# Mutating a minibinder against a Bacteroidota acyltransferase

A phenylalanine, the second of two in a row on one β-strand, stands out for its aromatic bulk at a site made of strands and loops. The target is an acyltransferase from Bacteroidota, possibly a single domain of it, and the binder is an 88-residue miniprotein.

Target sequence: MPYVMVASGGQFIIGKNFSMHNGIKGNPIGSYNKCTFFVDKGARLTIGDHVGISQAALICHHSITIGNDVKIGGGVRIYDTDFHSLDAAIRAGKDDILHKAKAPVVIGNNAFIGAFSIILKGVTIGQNSIIGAGSVVTRSVPDNQIWAGNPAKFIKEA

Starting binder: MIILENGFVIVDLEEIKSFEDPKRIAEEAREEYEVLDLIEESRPATPEDNAQLVITSEIEGDERIVRLGRLEGGEVKIIEVTLRPKPN

A model of the two together, with the target as the first chain:
């Protein structure tokens, strides 16, 4: 089932003409998954107009902003948090959740995020930019560029 | 269908697109929650109403307030459900 989970003080907002494909009948890429949208306490997940998303997970603990005319391929994961502390001792203890890092994610207008890519916290994908399938994006991508790989790197102008 | 679990409002997006009976939301919640209020409103959209779907959840004391707003056919349709967990 394509779920939206919204915690207290959270906001989930979708613009016009949103298209969502779930399961094998919708889009065979990522065919065994459904879309998942998670909005933590006080967080904001905003999706602009004319966005298409297939079997993707958007996990929002701070803010995730998807611009207009964005296409998100099947199996894409967008996270604005590390979920856990990067310090092993802290992660094993009771204070783990207090030390997880969060930073906003922004996907610019007309961007195309290739299937099975992962967008990490604090990343901005510039307008019109393209992320090749299967990429792990750890740093912001300028406008009008194609990036790919793990970690994703510049390939060419879009 | 709305499911309240671990402080989260869980909503099936496929049911929201076809959702035409807001009373079903309250019926599904009554297994674990007391429904204190259900408000259904419809008003003409203004230029500032540009979001097609808005979902918010708030906690006030022991109450949860779930709001679902849709923009459809030039109208804003709003459902607000106020809930309180049932005692075990």
């Amino acid at each position: 089932m394509p779920y939206v989970m919204v915690a207290s003080g959270g906001q989930f907002i979708i613009g016009k003409n949103f298209s969502m494909h779930n399961g094998i009948k919708g889009n065979p890429i990522g065919s065994y998954n459904k879309c998942t949208f998670f909005v933590d306490k006080g967080a904001r997940l905003t999706i602009g107009d004319h966005v298409g998303i297939s079997q993707a997970a958007l996990i929002c603990h701070h803010s995730i902003t998807i611009g207009n005319d964005v296409k998100i391929g099947g199996g894409v994961r967008i996270y604005d948090t590390d979920f856990h502390s990067l310090d092993a001792a802290i992660r094993a203890g009771k204070d783990d959740i207090l030390h997880k890092a969060k930073a906003p994610v922004v996907i610019g207008n007309n961007a195309f995020i290739g299937a099975f890519s992962i967008i990490l916290k604090g990343v901005t994908i510039g307008q019109n930019s393209i992320i090749g399938a299967g990429s792990v994006v750890t740093r912001s991508v300028p406008d009008n560029q194609i990036w790919a790989g793990n970690p994703a790197k510049f390939i060419k102008e879009a | 269908m709305i499911i309240l679990e671990n402080g989260f409002v869980i909503v099936d997006l496929e049911e929201i697109k076809s959702f035409e009976d807001p009373k079903r939301i309250a019926e599904e919640a009554r297994e674990e929650y007391e429904v204190l209020d259900l408000i259904e409103e419809s008003r003409p959209a203004t230029p500032e109403d540009n979001a097609q779907l808005v979902i918010t959840s708030e906690i006030e004391g022991d109450e949860r307030i779930v709001r679902l707003g849709r923009l459809e056919g030039g109208e804003v349709k709003i459902i607000e459900v106020t809930l309180r967990p049932k005692p075990n």

All structures and outcomes here come from computer modelling, and none is measured. Each mutant is made from the incumbent, the best binder so far, and compared with it. The starting binder has no reliable modelled position on the target, so its contacts are unknown.

## I55R

Problem: I55 lies in the binder's fourth strand, with no known partner. What does arginine do there?

Solution: Predicted affinity is lower, and the mutation is dropped. The binder's position stays uncertain. One possible cost is the loss of isoleucine's β-branched side chain, which favors strand structure.

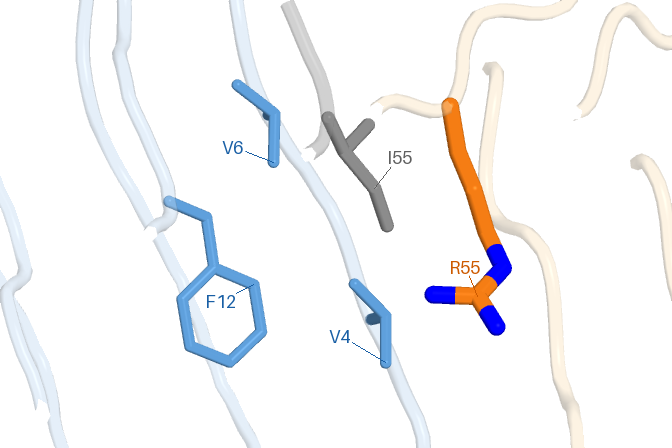
I55R near target V4, V6 and F12, with the old side chain gray, the new one orange and target residues blue. Here and below, any dashes link polar atoms that lie close in one sampled model; a bond that most other predictions lack is treated as absent in the text.

## D12F

Problem: D12 is an acidic residue in the binder's second strand, with unknown contacts. How does an aromatic ring compare?

Solution: Predicted binding is essentially unchanged, so the incumbent stays. Adding hydrophobic surface here does not settle the binder onto the target.

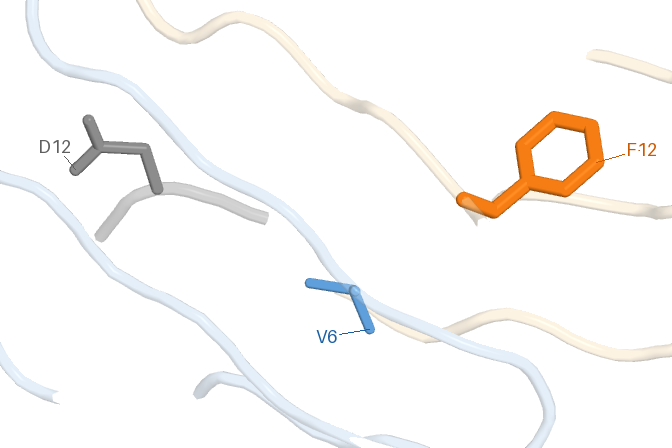
D12F near target V6, with the old binder laid onto the new pose.

## V11Y/L13E/N50R

Problem: Binder V11 is in the second strand, while L13 and N50 are in loops, all without established partners. What follows from adding a ring and two charges?

Solution: The mutant is predicted to diminish binding and is set aside. No dependable pose appears. Losing two aliphatic side chains may matter, but the mutations cannot be judged separately.

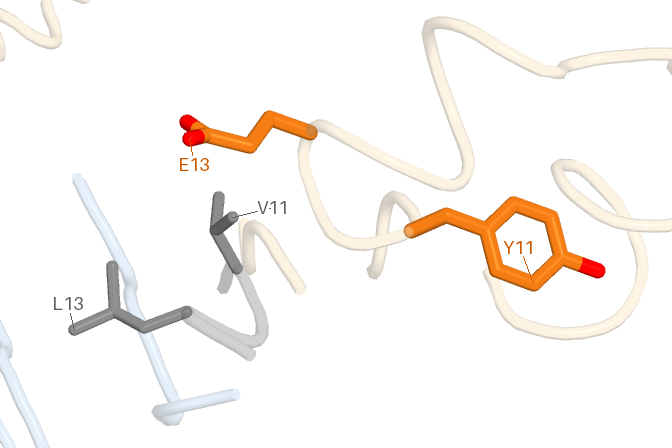
L13E and V11Y, with the old binder laid onto the new pose and no target residue close enough to draw.

## I10K/D12L/L13A/Q52E

Problem: These mutations alter the binder's second strand, the loop after it and the fourth strand, where contacts are still undefined. How does this reshuffling of charged and nonpolar groups fare?

Solution: It gives lower predicted affinity and is discarded. With the docking still unresolved, no contact explains the decline.

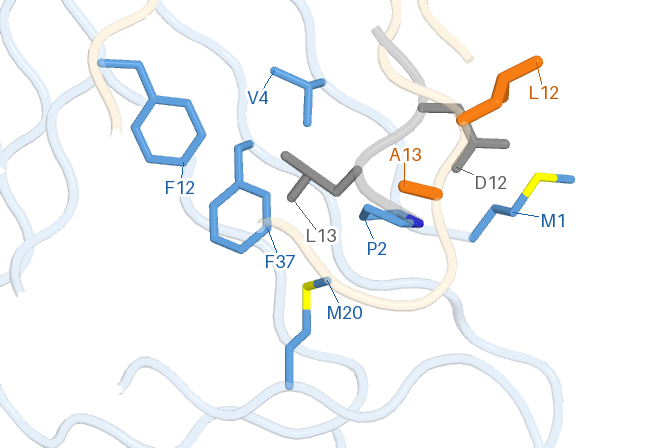
L13A and D12L near target M1, P2, V4, F12, M20 and F37.

## G7D/I10A/L13P

Problem: Binder loop residues G7 and L13 flank the strand holding I10, and none has a known contact. What happens when the loops stiffen and position 10 shrinks?

Solution: Predicted affinity hardly moves, and the incumbent remains. Since neither binder docks convincingly, this is weak evidence that a formed interface would tolerate these mutations.

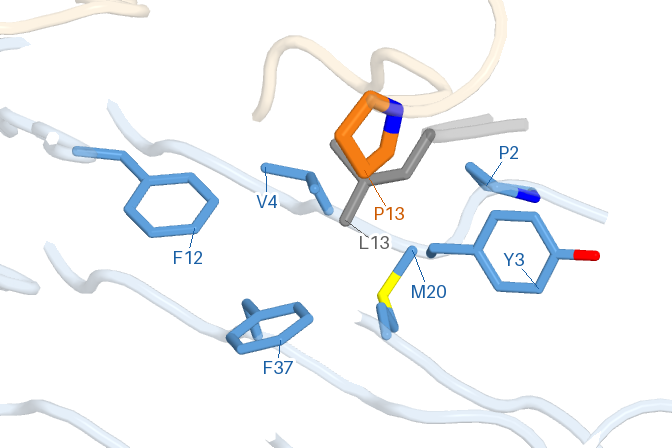
L13P near target P2, Y3, V4, F12, M20 and F37.

## F8S/V11M/T56L

Problem: Binder F8 and V11 belong to the second strand and T56 to the fourth, with no partners assigned. What comes of removing a ring and two β-branched side chains?

Solution: Together the mutations are predicted to diminish binding, and none is kept. The pose remains doubtful. Reduced strand preference is a plausible cause, though untested.

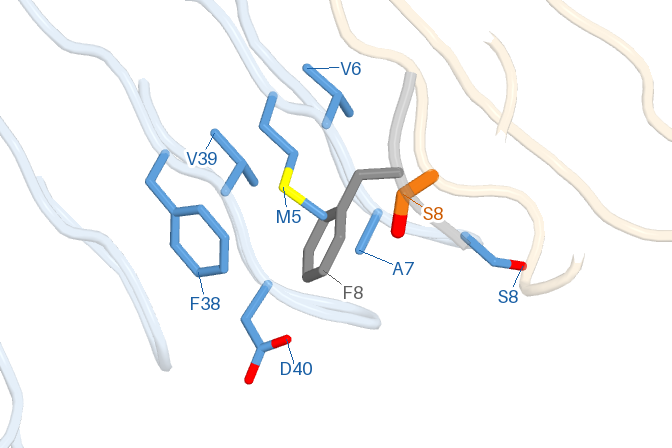
F8S near target M5, V6, A7, S8, F38, V39 and D40.

## A51W/I55Y/I59S

Problem: Binder A51 sits in a loop just before the strand carrying I55 and I59, whose contacts are likewise unknown. How do two aromatics and a serine perform?

Solution: Predicted affinity falls, so the incumbent stands. There is no trustworthy interface to inspect. The result is consistent with a preference for isoleucine at 55, but does not isolate it.

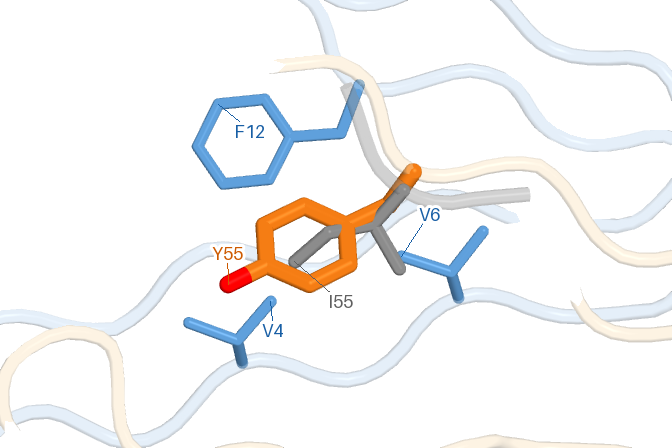
I55Y near target V4, V6 and F12.

## V11W/L53F/I55W

Problem: V11, L53 and I55 are aliphatic strand residues of the binder, with no defined target partners. What if all become aromatic?

Solution: This mutant is predicted to diminish binding and is rejected. It finds no settled position, and the large rings may be hard to accommodate.

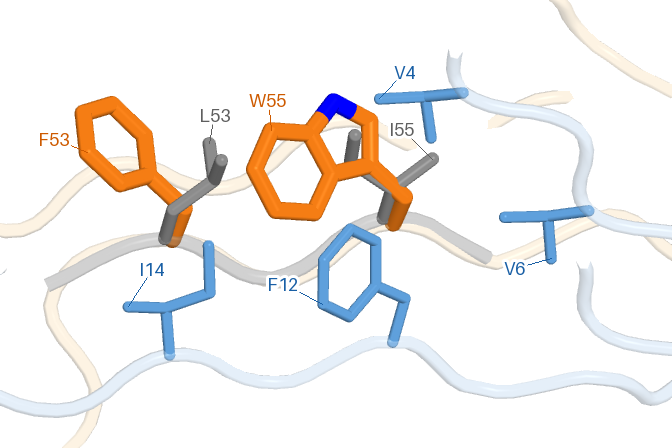
I55W and L53F near target V4, V6, F12 and I14.

## N50D

Problem: N50 is a binder loop residue with no identified contact. Does a negative charge of similar shape matter?

Solution: Predicted affinity stays about level, and asparagine is retained. The placement is as uncertain as before.

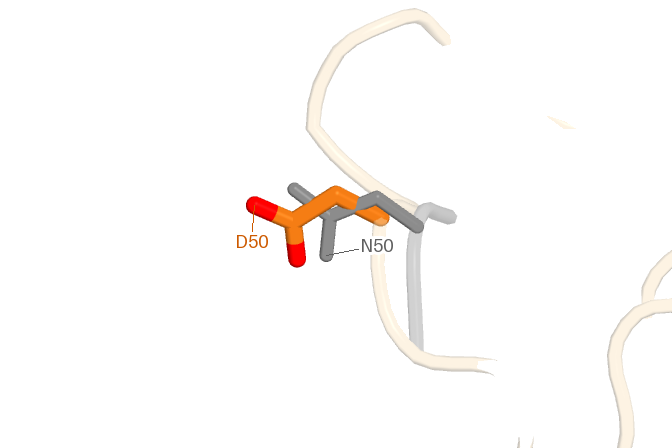
N50D, with no target residue close enough to draw.

## I59Q

Problem: I59 lies toward the end of the binder's fourth strand, its contacts unknown. What is the effect of polar glutamine?

Solution: I59Q is predicted to boost binding greatly, and the mutant becomes the incumbent. The binder now takes a defined pose, with the backbone of Q59 hydrogen-bonding to target S8. That bond does not require glutamine's side chain, so the effect may be indirect, perhaps favoring one alignment of the strand against the target.

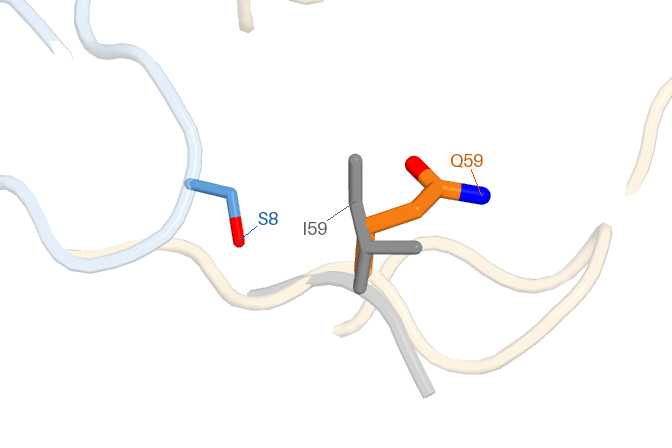
I59Q beside target S8.

## I10F/L36P/N50T/L68F

Problem: Binder I10 rests against target Y3 and M5, while N50 grazes target G15, K16 and D49. Binder L36, in a loop, and L68, in the fifth strand, make no lasting target contact. How do these replacements fare together?

Solution: Predicted affinity is higher, and all four carry forward. F10 keeps the same partners, T50 skims only target G15 and D49, and P36 and F68 stay out of contact. Binder L13 gains packing on target I14 and binder E14 a hydrogen bond to target N22, while binder D12 leaves target Y3. A phenyl ring plausibly suits the tyrosine and methionine beside it, although I10F is not tested alone.

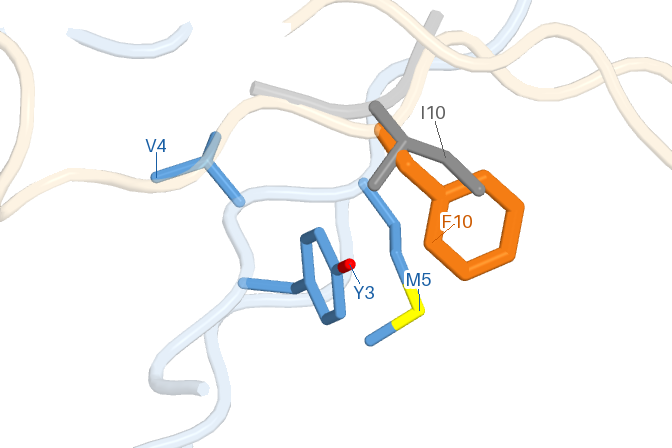
I10F beside target Y3, V4 and M5.

## P22I/I25M/R64Q

Problem: P22 and I25 lie in the binder's first helix, without persistent target contacts. R64, in its fifth strand, brushes target V6, A7 and S8. What do the three mutations change?

Solution: They are predicted to boost binding, giving a new incumbent. I22 and M25 remain off the interface, and Q64 brushes only target S8. Binder V9 gains packing on target V6, while binder L13 loses it on target I14. Removing proline could steady the helix, or the shorter glutamine could fit better, but credit cannot be divided.

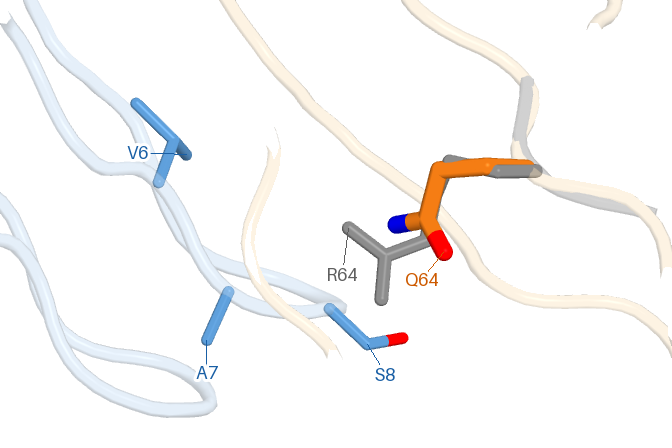
R64Q near target V6, A7 and S8.

## V9L

Problem: V9, in the binder's second strand, packs against target V6 and shares a backbone hydrogen bond with it. How does the longer leucine compare?

Solution: There is little change in predicted affinity, so valine stays. L9 preserves the hydrogen bond, but both it and binder F8 lose packing on target V6. This suggests that backbone pairing matters more here than those side-chain contacts.

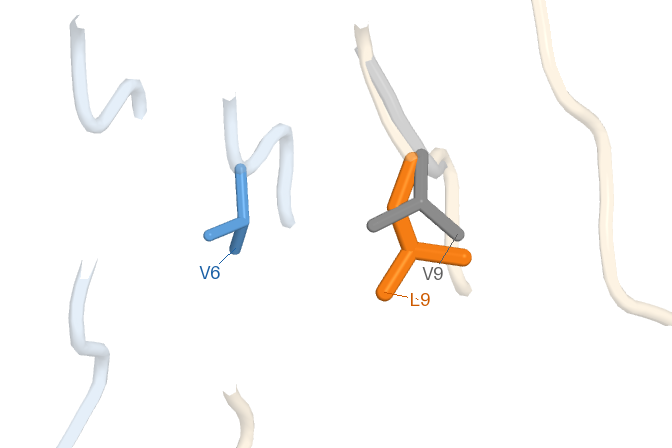
V9L beside target V6.

## E32N/P85K

Problem: Neither binder E32, in the first helix, nor P85, in a loop near the C-terminus, holds a contact with the target. What happens when they become asparagine and lysine?

Solution: Predicted affinity rises, and both mutations join the incumbent. Neither new residue engages the target, so contacts do not explain the gain. A more positive net charge or an effect on the fold might contribute.

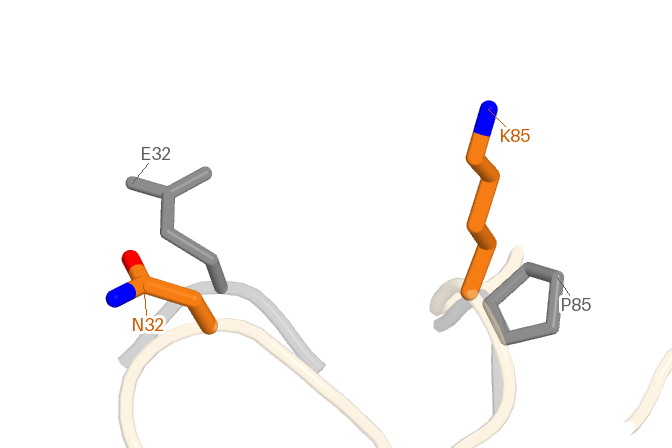
E32N and P85K, with no target residue close enough to draw.

## I3V/F8Y/A51Y/T56Y

Problem: Binder F8 nestles against target M5, V6, A7 and F38, and binder T56 against target Q11. More lightly, I3 in the binder's first strand meets target Y3, and binder A51 meets target I13, I14 and G15. What do a valine and three tyrosines bring?

Solution: The combination is predicted to diminish binding and is not adopted. V3 loses its contact. Y8 keeps target A7 and F38 and hydrogen-bonds to target D40, but gives up M5 and V6. Y51 packs against target I13 and T46, Y56 against target G9 and Q11, and binder S57 gains a backbone bond to target G10. The new contacts may not repay the lost nonpolar packing at position 8, though any of the mutations could be responsible.

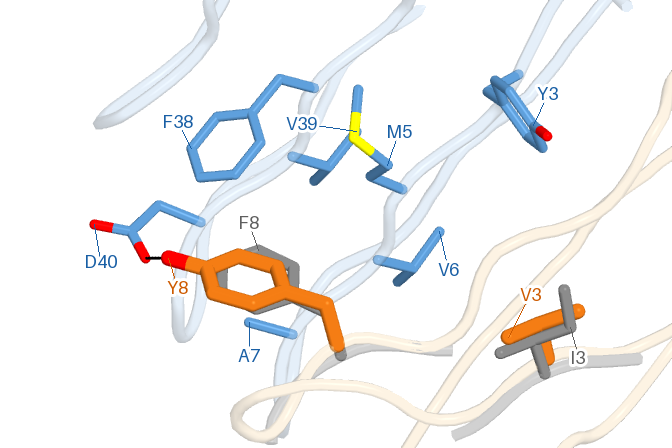
F8Y and I3V near target Y3, M5, V6, A7, F38, V39 and D40.

## F8W/V9W/D12I

Problem: In the binder's second strand, F8 contacts target M5, V6, A7 and F38, V9 pairs its backbone with target V6, and D12 leans on target M1. How does a bulkier, more hydrophobic strand behave?

Solution: Predicted affinity is far lower, and the incumbent is kept. W8 loses target V6. W9 packs on that valine and hydrogen-bonds to its backbone, but the backbone-to-backbone bond is gone. I12 touches target M1 and Y3. Binder L13 and L53 gain packing on target P2 and I14 respectively, while binder E14 and Q52 lose it on target P2 and G15. Adjacent tryptophans may distort the strand pairing, which leucine at 9 leaves intact, although no mutation is isolated.

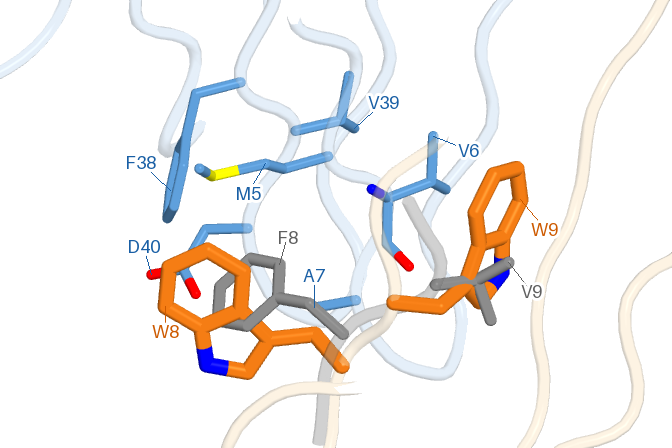
F8W and V9W near target M5, V6, A7, F38, V39 and D40.

## What the target asks of a binder

The best binder overall carries I10F/P22I/I25M/E32N/L36P/N50T/I59Q/R64Q/L68F/P85K. Its predicted affinity is far higher than that of the start, and its interface is modelled with confidence.

Final binder: MIILENGFVFVDLEEIKSFEDIKRMAEEARENYEVPDLIEESRPATPEDTAQLVITSEQEGDEQIVRFGRLEGGEVKIIEVTLRKKPN

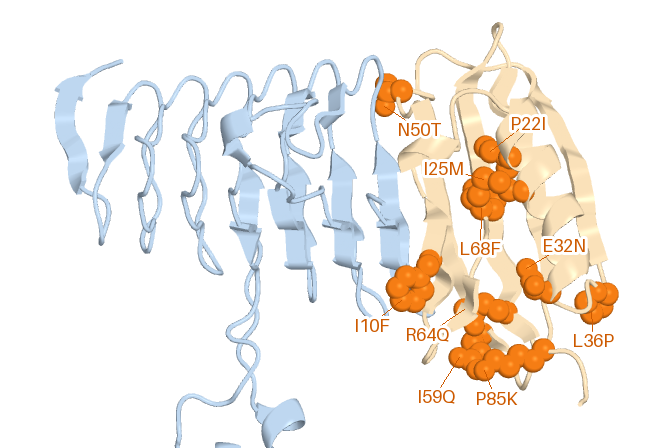
The final complex, with the target pale blue, the binder pale orange and side chains that differ from the start as orange spheres.

The predictions favor backbone pairing along two stretches of the binder. In the first, binder V9, V11 and L13 hydrogen-bond to target V6, V4 and P2 respectively. In the second, binder Q52 and L53 bond to target I14, binder I55 to target F12, and binder S57 to target G9. Binder Q59 adds a backbone bond to target S8, and glutamine here is the only single mutation with a large predicted gain.

Around this framework, the favored side chains are mostly nonpolar. Binder F8 lies against target M5, V6, A7 and F38, and binder F10 against target Y3 and M5. Binder L13 meets the hydrophobic cluster of target V4, F12, M20 and F37. Binder V54 and I55 cover target I13 and F12, and position 9 accepts valine or leucine. Polar residues complete the interface, with binder E14 hydrogen-bonding to target N22 and binder T56 resting on target Q11.

The predictions argue against arginine at binder position 55. More tentatively, since these occur only in combinations, they disfavor replacing F8 or putting large aromatics at positions 9, 11 and 55. Extra bulk and new contacts appear less valuable than well-paired strands.